Side-chain swaps in a minibinder against a CheY-like chemotaxis protein

The target, a CheY-like chemotaxis protein from Parvularcula, possibly one domain of it: MNPLAYFASNDSGFPAFGSSADEPADLTALRGKRVLLVEDEALVAMELELAIENVGAEVIGPASTLARAEEATRAERIDAAILDINLNGQDVFPVADYLVARGIPFVFQTGHGQRRDLVERYPDVPICKKPQPSSAVLQALGEVVRRRSQPS

The starting design, a 68-residue minibinder: PSLERLMELLLAESREGRREFKRIVFEMIERGEVSREELEEELSGYDDFEEKLQKIFEILKKREERNQ

Predicted structure:
């Protein structure tokens, strides 16, 4: 019998070592989560949408405008979010402020450098510089999700 | 992929059908059959993602008609 097959049986005391090594705890934290995606570039949104679904999360949106993102915050239960800073010429800050007020973890995406005001206003929110692989964005989001679920 | 298959996937209005539609679009971009930059430019005028998906299909249909 192959020893790796034994570990793959996944009885609750023995996680599947071979398979679990390729799925970081950050991505696992996203399973079953409802993730608001705010992004105005259609193909970027579609790539992230596929990636979110591949880790077992559900996409809320995508929302391509501030107005649509605000509608989603009122209409949907949101567990986490990915916010593009440059949303068709509009600042995403009203949505970010809503998420902070509700204790909902999120990350920013930016296309061009980091903005100093963003770091000052949201010091604990990761900022992902575009272009990045979707997996890197999801890892950053999963880290924030895990952090928020830990007791201090 | 045929235009009929793409239309079927879009009209199914299922999560699985839309995932497959999106996957095919990215495969076409990777093969150079349609420009990522041109698609993004054409889609920038739409606020609704359902409209963006419909527009993608229209662009692919026009490309297919020109190649015949």
């Amino acid at each position: 019998m192959n020893p790796l097959a034994y570990f793959a049986s996944n009885d609750s005391g023995f996680p599947a070592f071979g398979s679990s090594a390729d799925e970081p705890a950050d991505l696992t934290a996203l399973r079953g989560k409802r993730v608001l995606l705010v992004e105005d570039e259609a193909l970027v949104a579609m790539e992230l949408e596929l990636a979110i679904e591949n880790v077992g999360a559900e996409v809320i949106g995508p929302a391509s405008t501030l107005a649509r993102a605000e509608e989603a915050t009122r209409a949907e239960r949101i567990d986490a979010a990915i916010l593009d800073i440059n949303l068709n010429g509009q600042d995403v800050f009203p949505v970010a402020d809503y998420l902070v007020a509700r204790g909902i973890p999120f990350v920013f995406q930016t296309g061009h450098g980091q903005r100093r005001d963003l770091v000052e206003r949201y010091p604990d929110v990761p900022i992902c510089k575009k272009p990045q692989p979707s997996s890197a964005v999801l890892q950053a989001l999963g880290e924030v999700v895990r952090r928020r679920s830990q007791p201090s | 992929p045929s235009l009929e298959r793409l239309m079927e996937l879009l009209l199914a209005e299922s999560r699985e059908g839309r995932r497959e539609f999106k996957r095919i679009v990215f495969e076409m971009i990777e093969r150079g059959e349609v420009s990522r930059e041109e698609l993004e430019e054409e889609l920038s005028g739409y606020d609704d993602f359902e409209e963006k998906l419909q527009k993608i299909f229209e662009i692919l249909k026009k490309r297919e008609e020109r190649n015949q």

The site centres on a target helix bearing the nonpolar A42, L43, V44, M46 and L50 among the acidic E47, E49 and E53. Nearby lie E41, E58, a loop containing G61, P62, S64 and T65, and R68 on another helix. The binder meets this surface with helices 2, 3 and 4 and the loop between the last two. All structures, and the effects of every sequence change, are inferred from computation rather than measured. Each variant is built on, and compared with, the best design so far, called the current lead.

1. With F26L + K62R, the modelled interaction gets stronger. On binder helix 2, F26 spans the target's L43, M46, E47 and L50. The smaller leucine keeps M46 and E47, while the binder's V25 and I29 now reach target M46 and L43, perhaps because the helix settles closer. Binder position 62 makes no lasting contact with either side chain. Both swaps are carried forward.

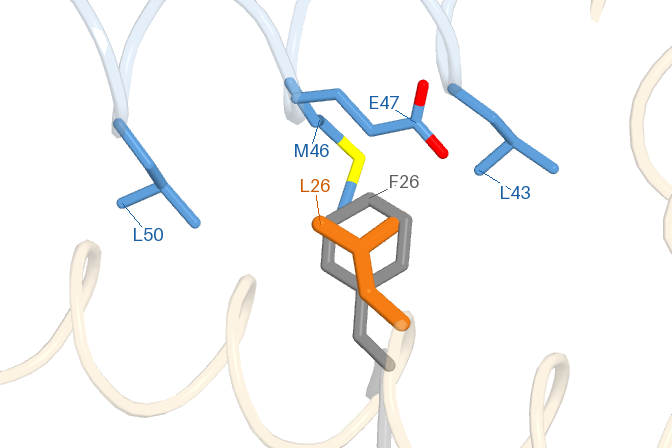
F26L beside target L43, M46, E47 and L50, with the old side chain gray, the new one orange and the target's residues blue. Dashes in these pictures mark polar contacts in a single prediction; the text goes by what most predictions agree on, which may be fewer bonds.

2. L26K + D47E + K52Q falls far behind in the prediction. Binder E47 keeps the aspartate's contacts with target S64, T65 and R68, and Q52 still lies against target A42. Binder K26, however, loses target M46. A charge replacing a nonpolar contact is a plausible cause, though the swaps are not separated.

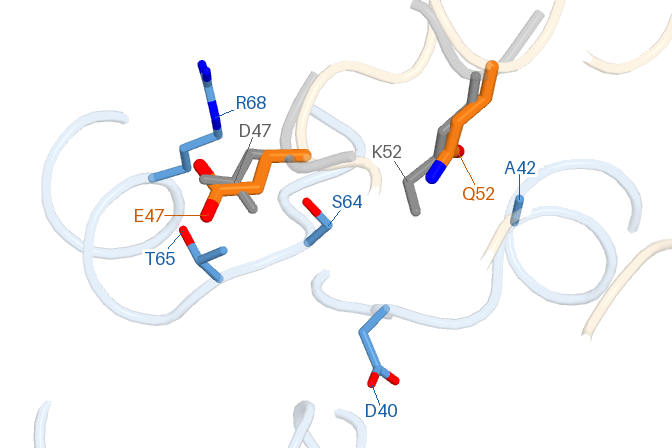
D47E and K52Q near target A42, S64, T65 and R68.

3. K22R alone has a negative predicted effect. The binder's lysine, on helix 2, rests along target M46, E49 and L50 and forms a salt bridge with E49. Arginine adds a bridge to target E53 but leaves L50, so extra charge pairing need not improve a design.

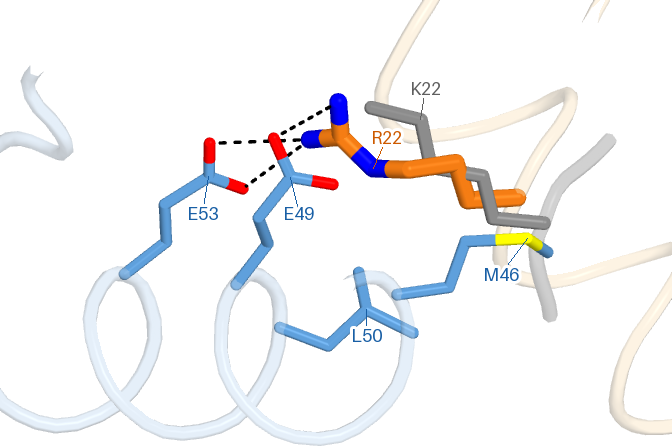
K22R with target M46, E49, L50 and E53.

4. K22R + I29V underperforms in silico. Binder R22 keeps the bridge to target E49 and trades L50 for P62. Valine, a carbon shorter than isoleucine, no longer holds steady contact with target L43. Either loss of nonpolar packing may contribute.

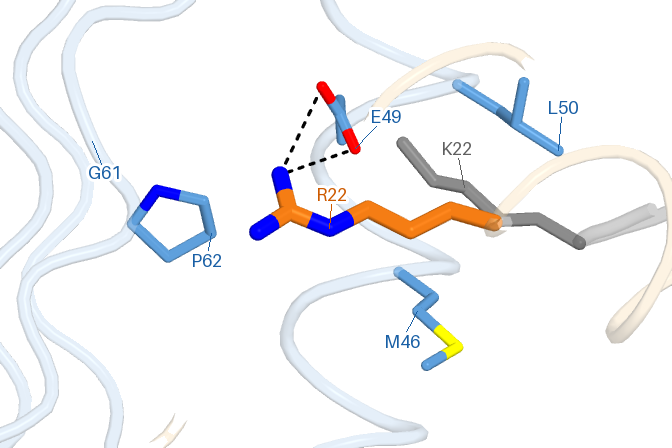
K22R among target M46, E49, L50 and P62.

5. R15K + F49N + K52V comes out ahead in the prediction. On binder helix 4, F49 lies against target A42, M46 and P62, whereas N49 hydrogen-bonds to the backbone of G61 and P62. An amide may suit this exposed loop backbone better than a ring does. The binder's D47 also gains a salt bridge with target R68, while K15 and V52 only graze the target. No single swap can be credited, and all three enter the current lead.

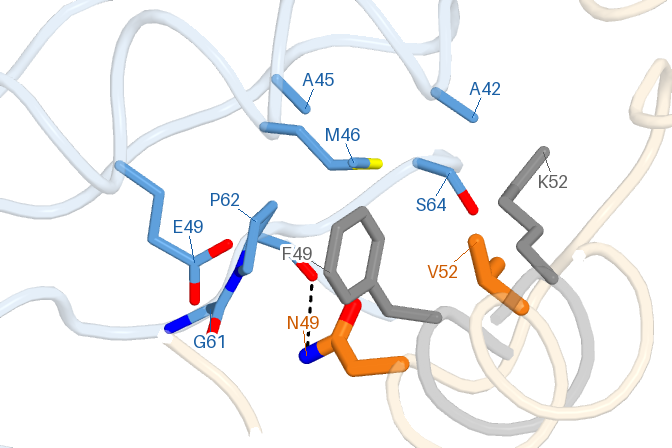
F49N and K52V near target A42, M46, G61 and P62.

6. For K22R + L39N + E40I, the predicted effect is strongly negative, and the binder can no longer be placed reliably. In the current lead, L39 on helix 3 covers target L43, and E40 hydrogen-bonds to the backbone of target A42, L43 and V44. Isoleucine cannot make those bonds and asparagine is a poor nonpolar partner, so the helix may have lost its anchorage.

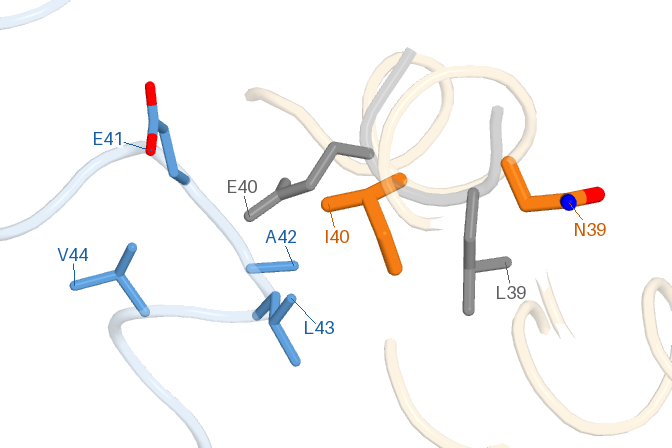
E40I and L39N beside target E41, A42, L43 and V44.

7. The modelled interaction gets weaker with K15Y + K22R + D48Q. Binder Y15 gains a hydrogen bond to target E53, Q48 gains one to the backbone of target D40, and R22 retains the lysine's partners. The binder's D47 stops packing against target R68, but otherwise the contacts do little to explain the decline.

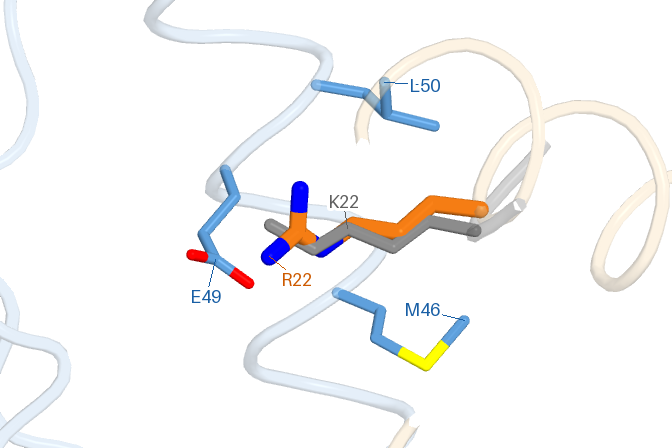
K22R against target M46, E49 and L50.

8. L26I + L43F underperforms by a wide margin in silico. Binder I26 loses target M46, and F43 on helix 3 keeps target A42 but loses target L43. The binder's I29 also leaves target L43, and its E40 loses the backbone bond to A42. Both new residues are hydrophobic, which suggests that shape matters as well.

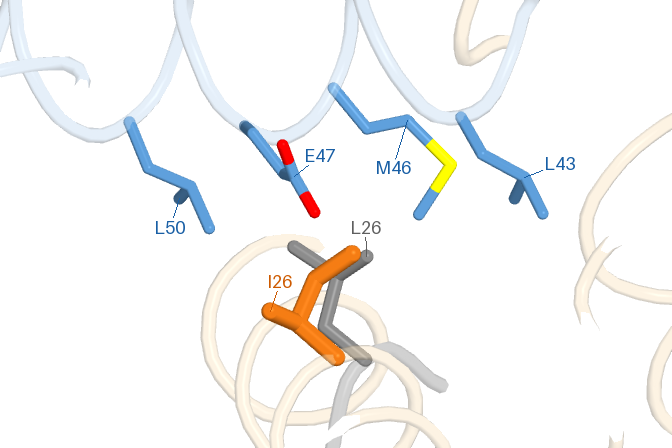
L26I facing target L43, M46, E47 and L50.

9. K22R, now alone on the newer lead, comes out behind in the prediction. Arginine keeps target M46 and L50 and bridges both E49 and E53, yet binder D47 loses its packing on target R68, and N49 its bond to target P62. Since L50 is retained here, its loss cannot be a general explanation for arginine's showing.

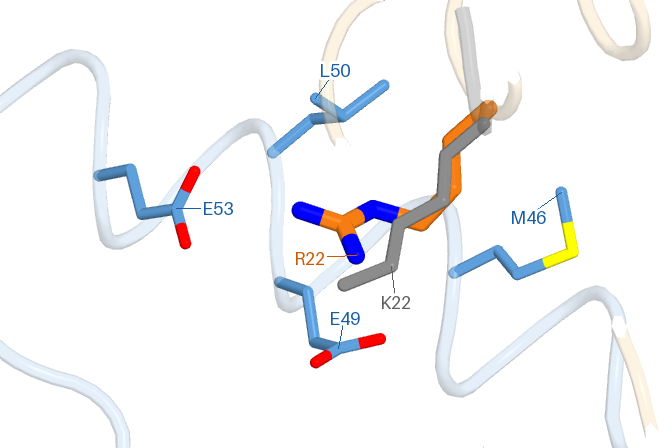
K22R alongside target M46, E49, L50 and E53.

10. R19N + K22E makes the modelled interaction much weaker. Binder N19 still touches target L50 but cannot form the arginine's salt bridge with E53. Binder E22 replaces the bridge to target E49 with a like charge close by. Losing both positive charges opposite this acidic stretch probably accounts for the drop.

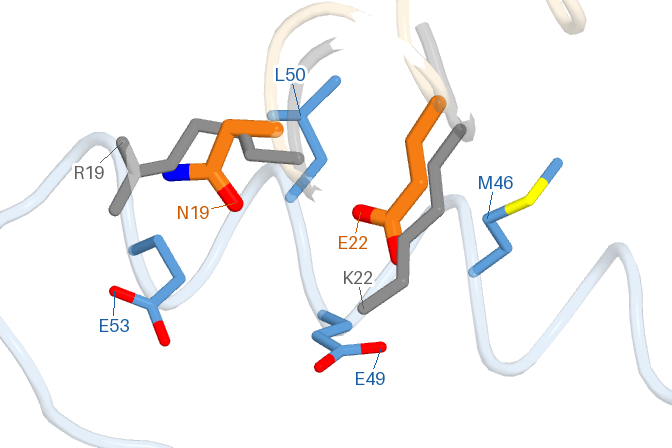
K22E and R19N opposite target M46, E49, L50 and E53.

11. R36F + Y46K leaves the prediction about level. On binder helix 3, F36 gives up the salt bridge with target E47 but keeps L43 and adds V44. Binder position 46 remains marginal, although the loop around it rearranges its contacts and N49 loses its hydrogen bonds to the target. Gains and losses may cancel, and the current lead stands.

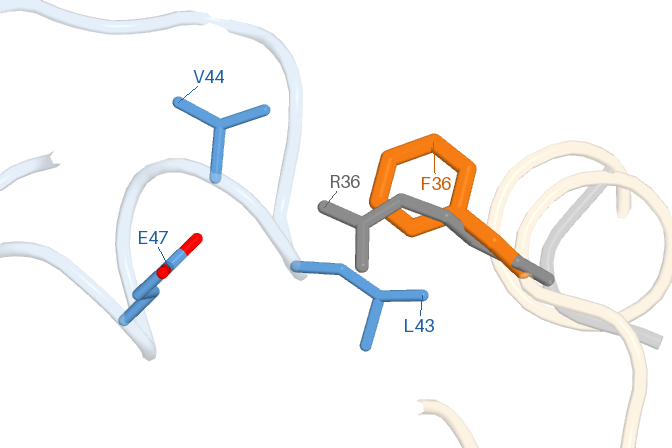
R36F near target L43, V44 and E47.

12. L26Q + E40D lands far behind in the prediction. The polar Q26 of the binder only skims target M46, E47 and L50. Binder D40 keeps the glutamate's charge but loses the backbone bonds to target A42, L43 and V44, presumably for lack of reach. The binder's I56 also leaves target M46. Either swap could be costly.

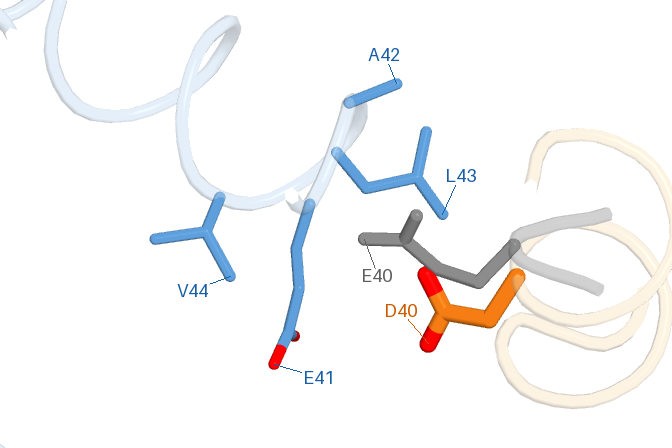
E40D beside target E41, A42, L43 and V44.

13. V52K outperforms the current lead in silico. Valine on binder helix 4 scarcely reaches target A42, whereas the restored lysine packs against it, probably through its longer hydrocarbon stem. Binder D48 also gains a salt bridge with target R68. The swap is kept, and it implies that variant 5 advanced in spite of its valine.

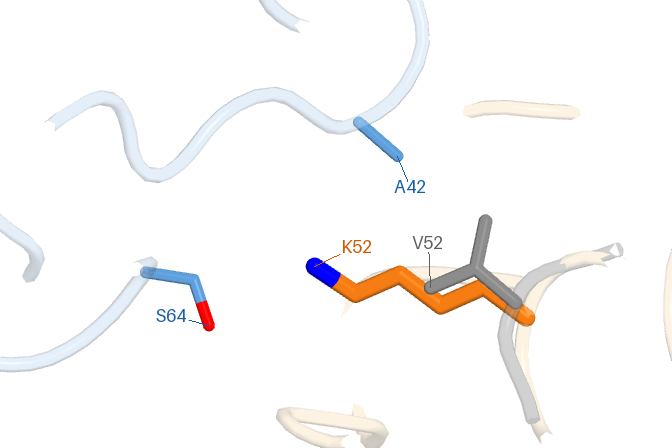
V52K near target A42 and S64.

14. The predicted effect of K22R + R23I + I29V is roughly neutral. Binder R22 bridges target E49 and E53 and leaves L50, which I23 now covers, while V29 only brushes target L43. The isoleucine may make up for packing lost elsewhere, but nothing is carried forward.

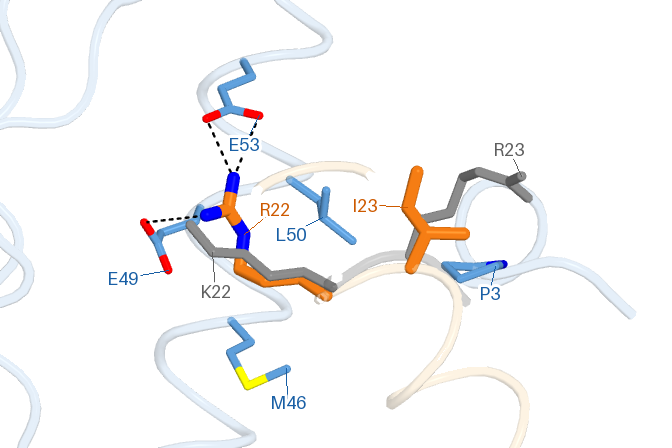
K22R and R23I with target M46, E49, L50 and E53.

15. With K22R + L43V + I56V, the modelled interaction gets far weaker. Binder R22 again gains target E53 and loses L50. The shorter binder residues V43 and V56 barely reach target A42 and M46, respectively, and the binder's V25 and L39 lose their contacts too. Thinner packing over the nonpolar patch is a likely contributor.

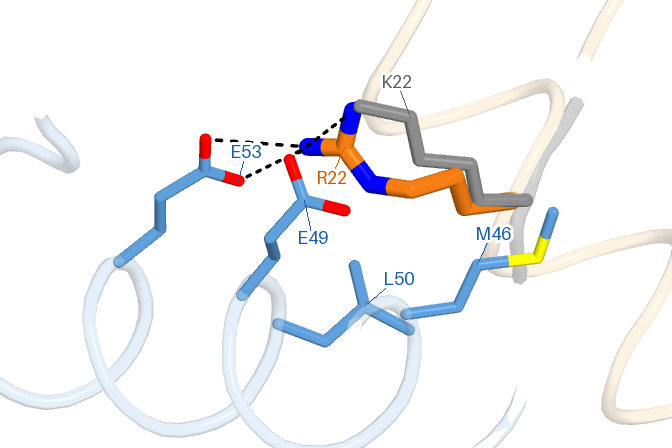
K22R next to target M46, E49, L50 and E53.

16. K15R + L26F + N49F, which restores three starting residues, has a large negative predicted effect. Binder F26 spreads across the target again as V25 and I29 lose contact, mirroring variant 1. Binder F49 packs on target M46 and P62 in place of the backbone hydrogen bond, and R15 is peripheral. Broader aromatic contact apparently does not mean a better fit.

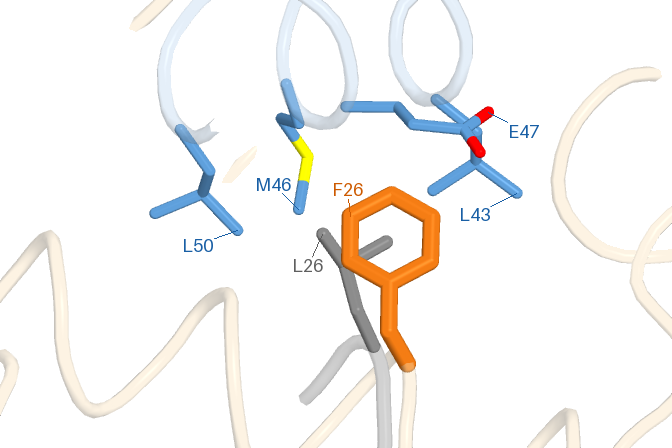
L26F over target L43, M46, E47 and L50.

17. R23I alone performs about as well as the current lead in silico. Isoleucine on binder helix 2 packs against target L50, which arginine hardly reaches, and binder R19 gains a hydrogen bond to target N54. Binder V25 loses target M46, perhaps offsetting these gains, and the swap is not adopted.

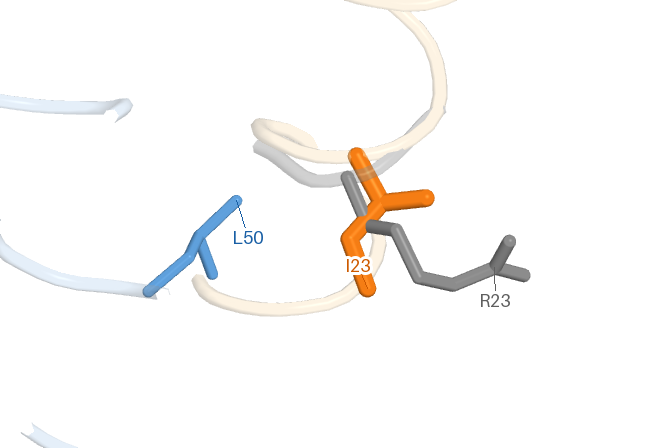
R23I beside target L50.

The best design overall is variant 13, which differs from the start by R15K + F26L + F49N + K62R and comes out far ahead of it, with a confidently predicted interface.

Its sequence: PSLERLMELLLAESKEGRREFKRIVLEMIERGEVSREELEEELSGYDDNEEKLQKIFEILKRREERNQ

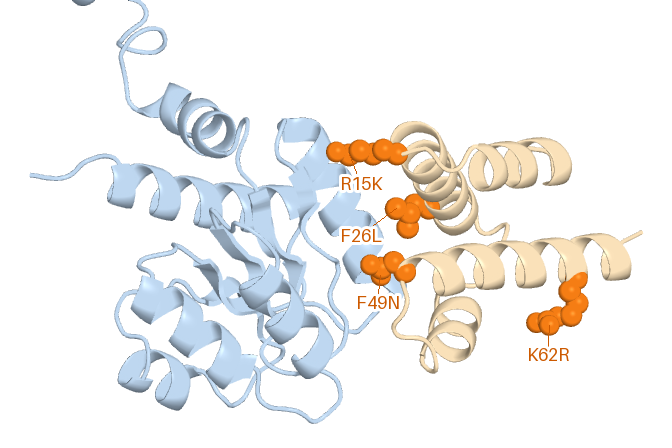
The whole final complex, with the target pale blue, the binder pale orange and side chains that differ from the start as orange spheres.

The predictions favor close nonpolar packing over target A42, L43 and M46, supplied by binder V25, L26, I29, L39, L43 and I56 and by the stem of K52, which does better than valine. Leucine appears best suited to binder position 26, although every alternative comes with other swaps.

Around this patch, they favor positive binder residues R19 and K22 opposite target E53 and E49, and acidic D47 and D48 beside target R68. The target's exposed backbone is met by a glutamate at binder position 40, for A42 and L43, and an asparagine at 49, for P62. Binder positions 23 and 36 seem to tolerate hydrophobic replacements, without predicted gain.

The predictions argue against arginine at binder position 22, despite the extra salt bridge it often forms. On the less direct evidence of combined swaps, they also disfavor removing the positive charges at 19 and 22, shortening or replacing E40, and making the binder's central nonpolar residues polar, smaller or aromatic.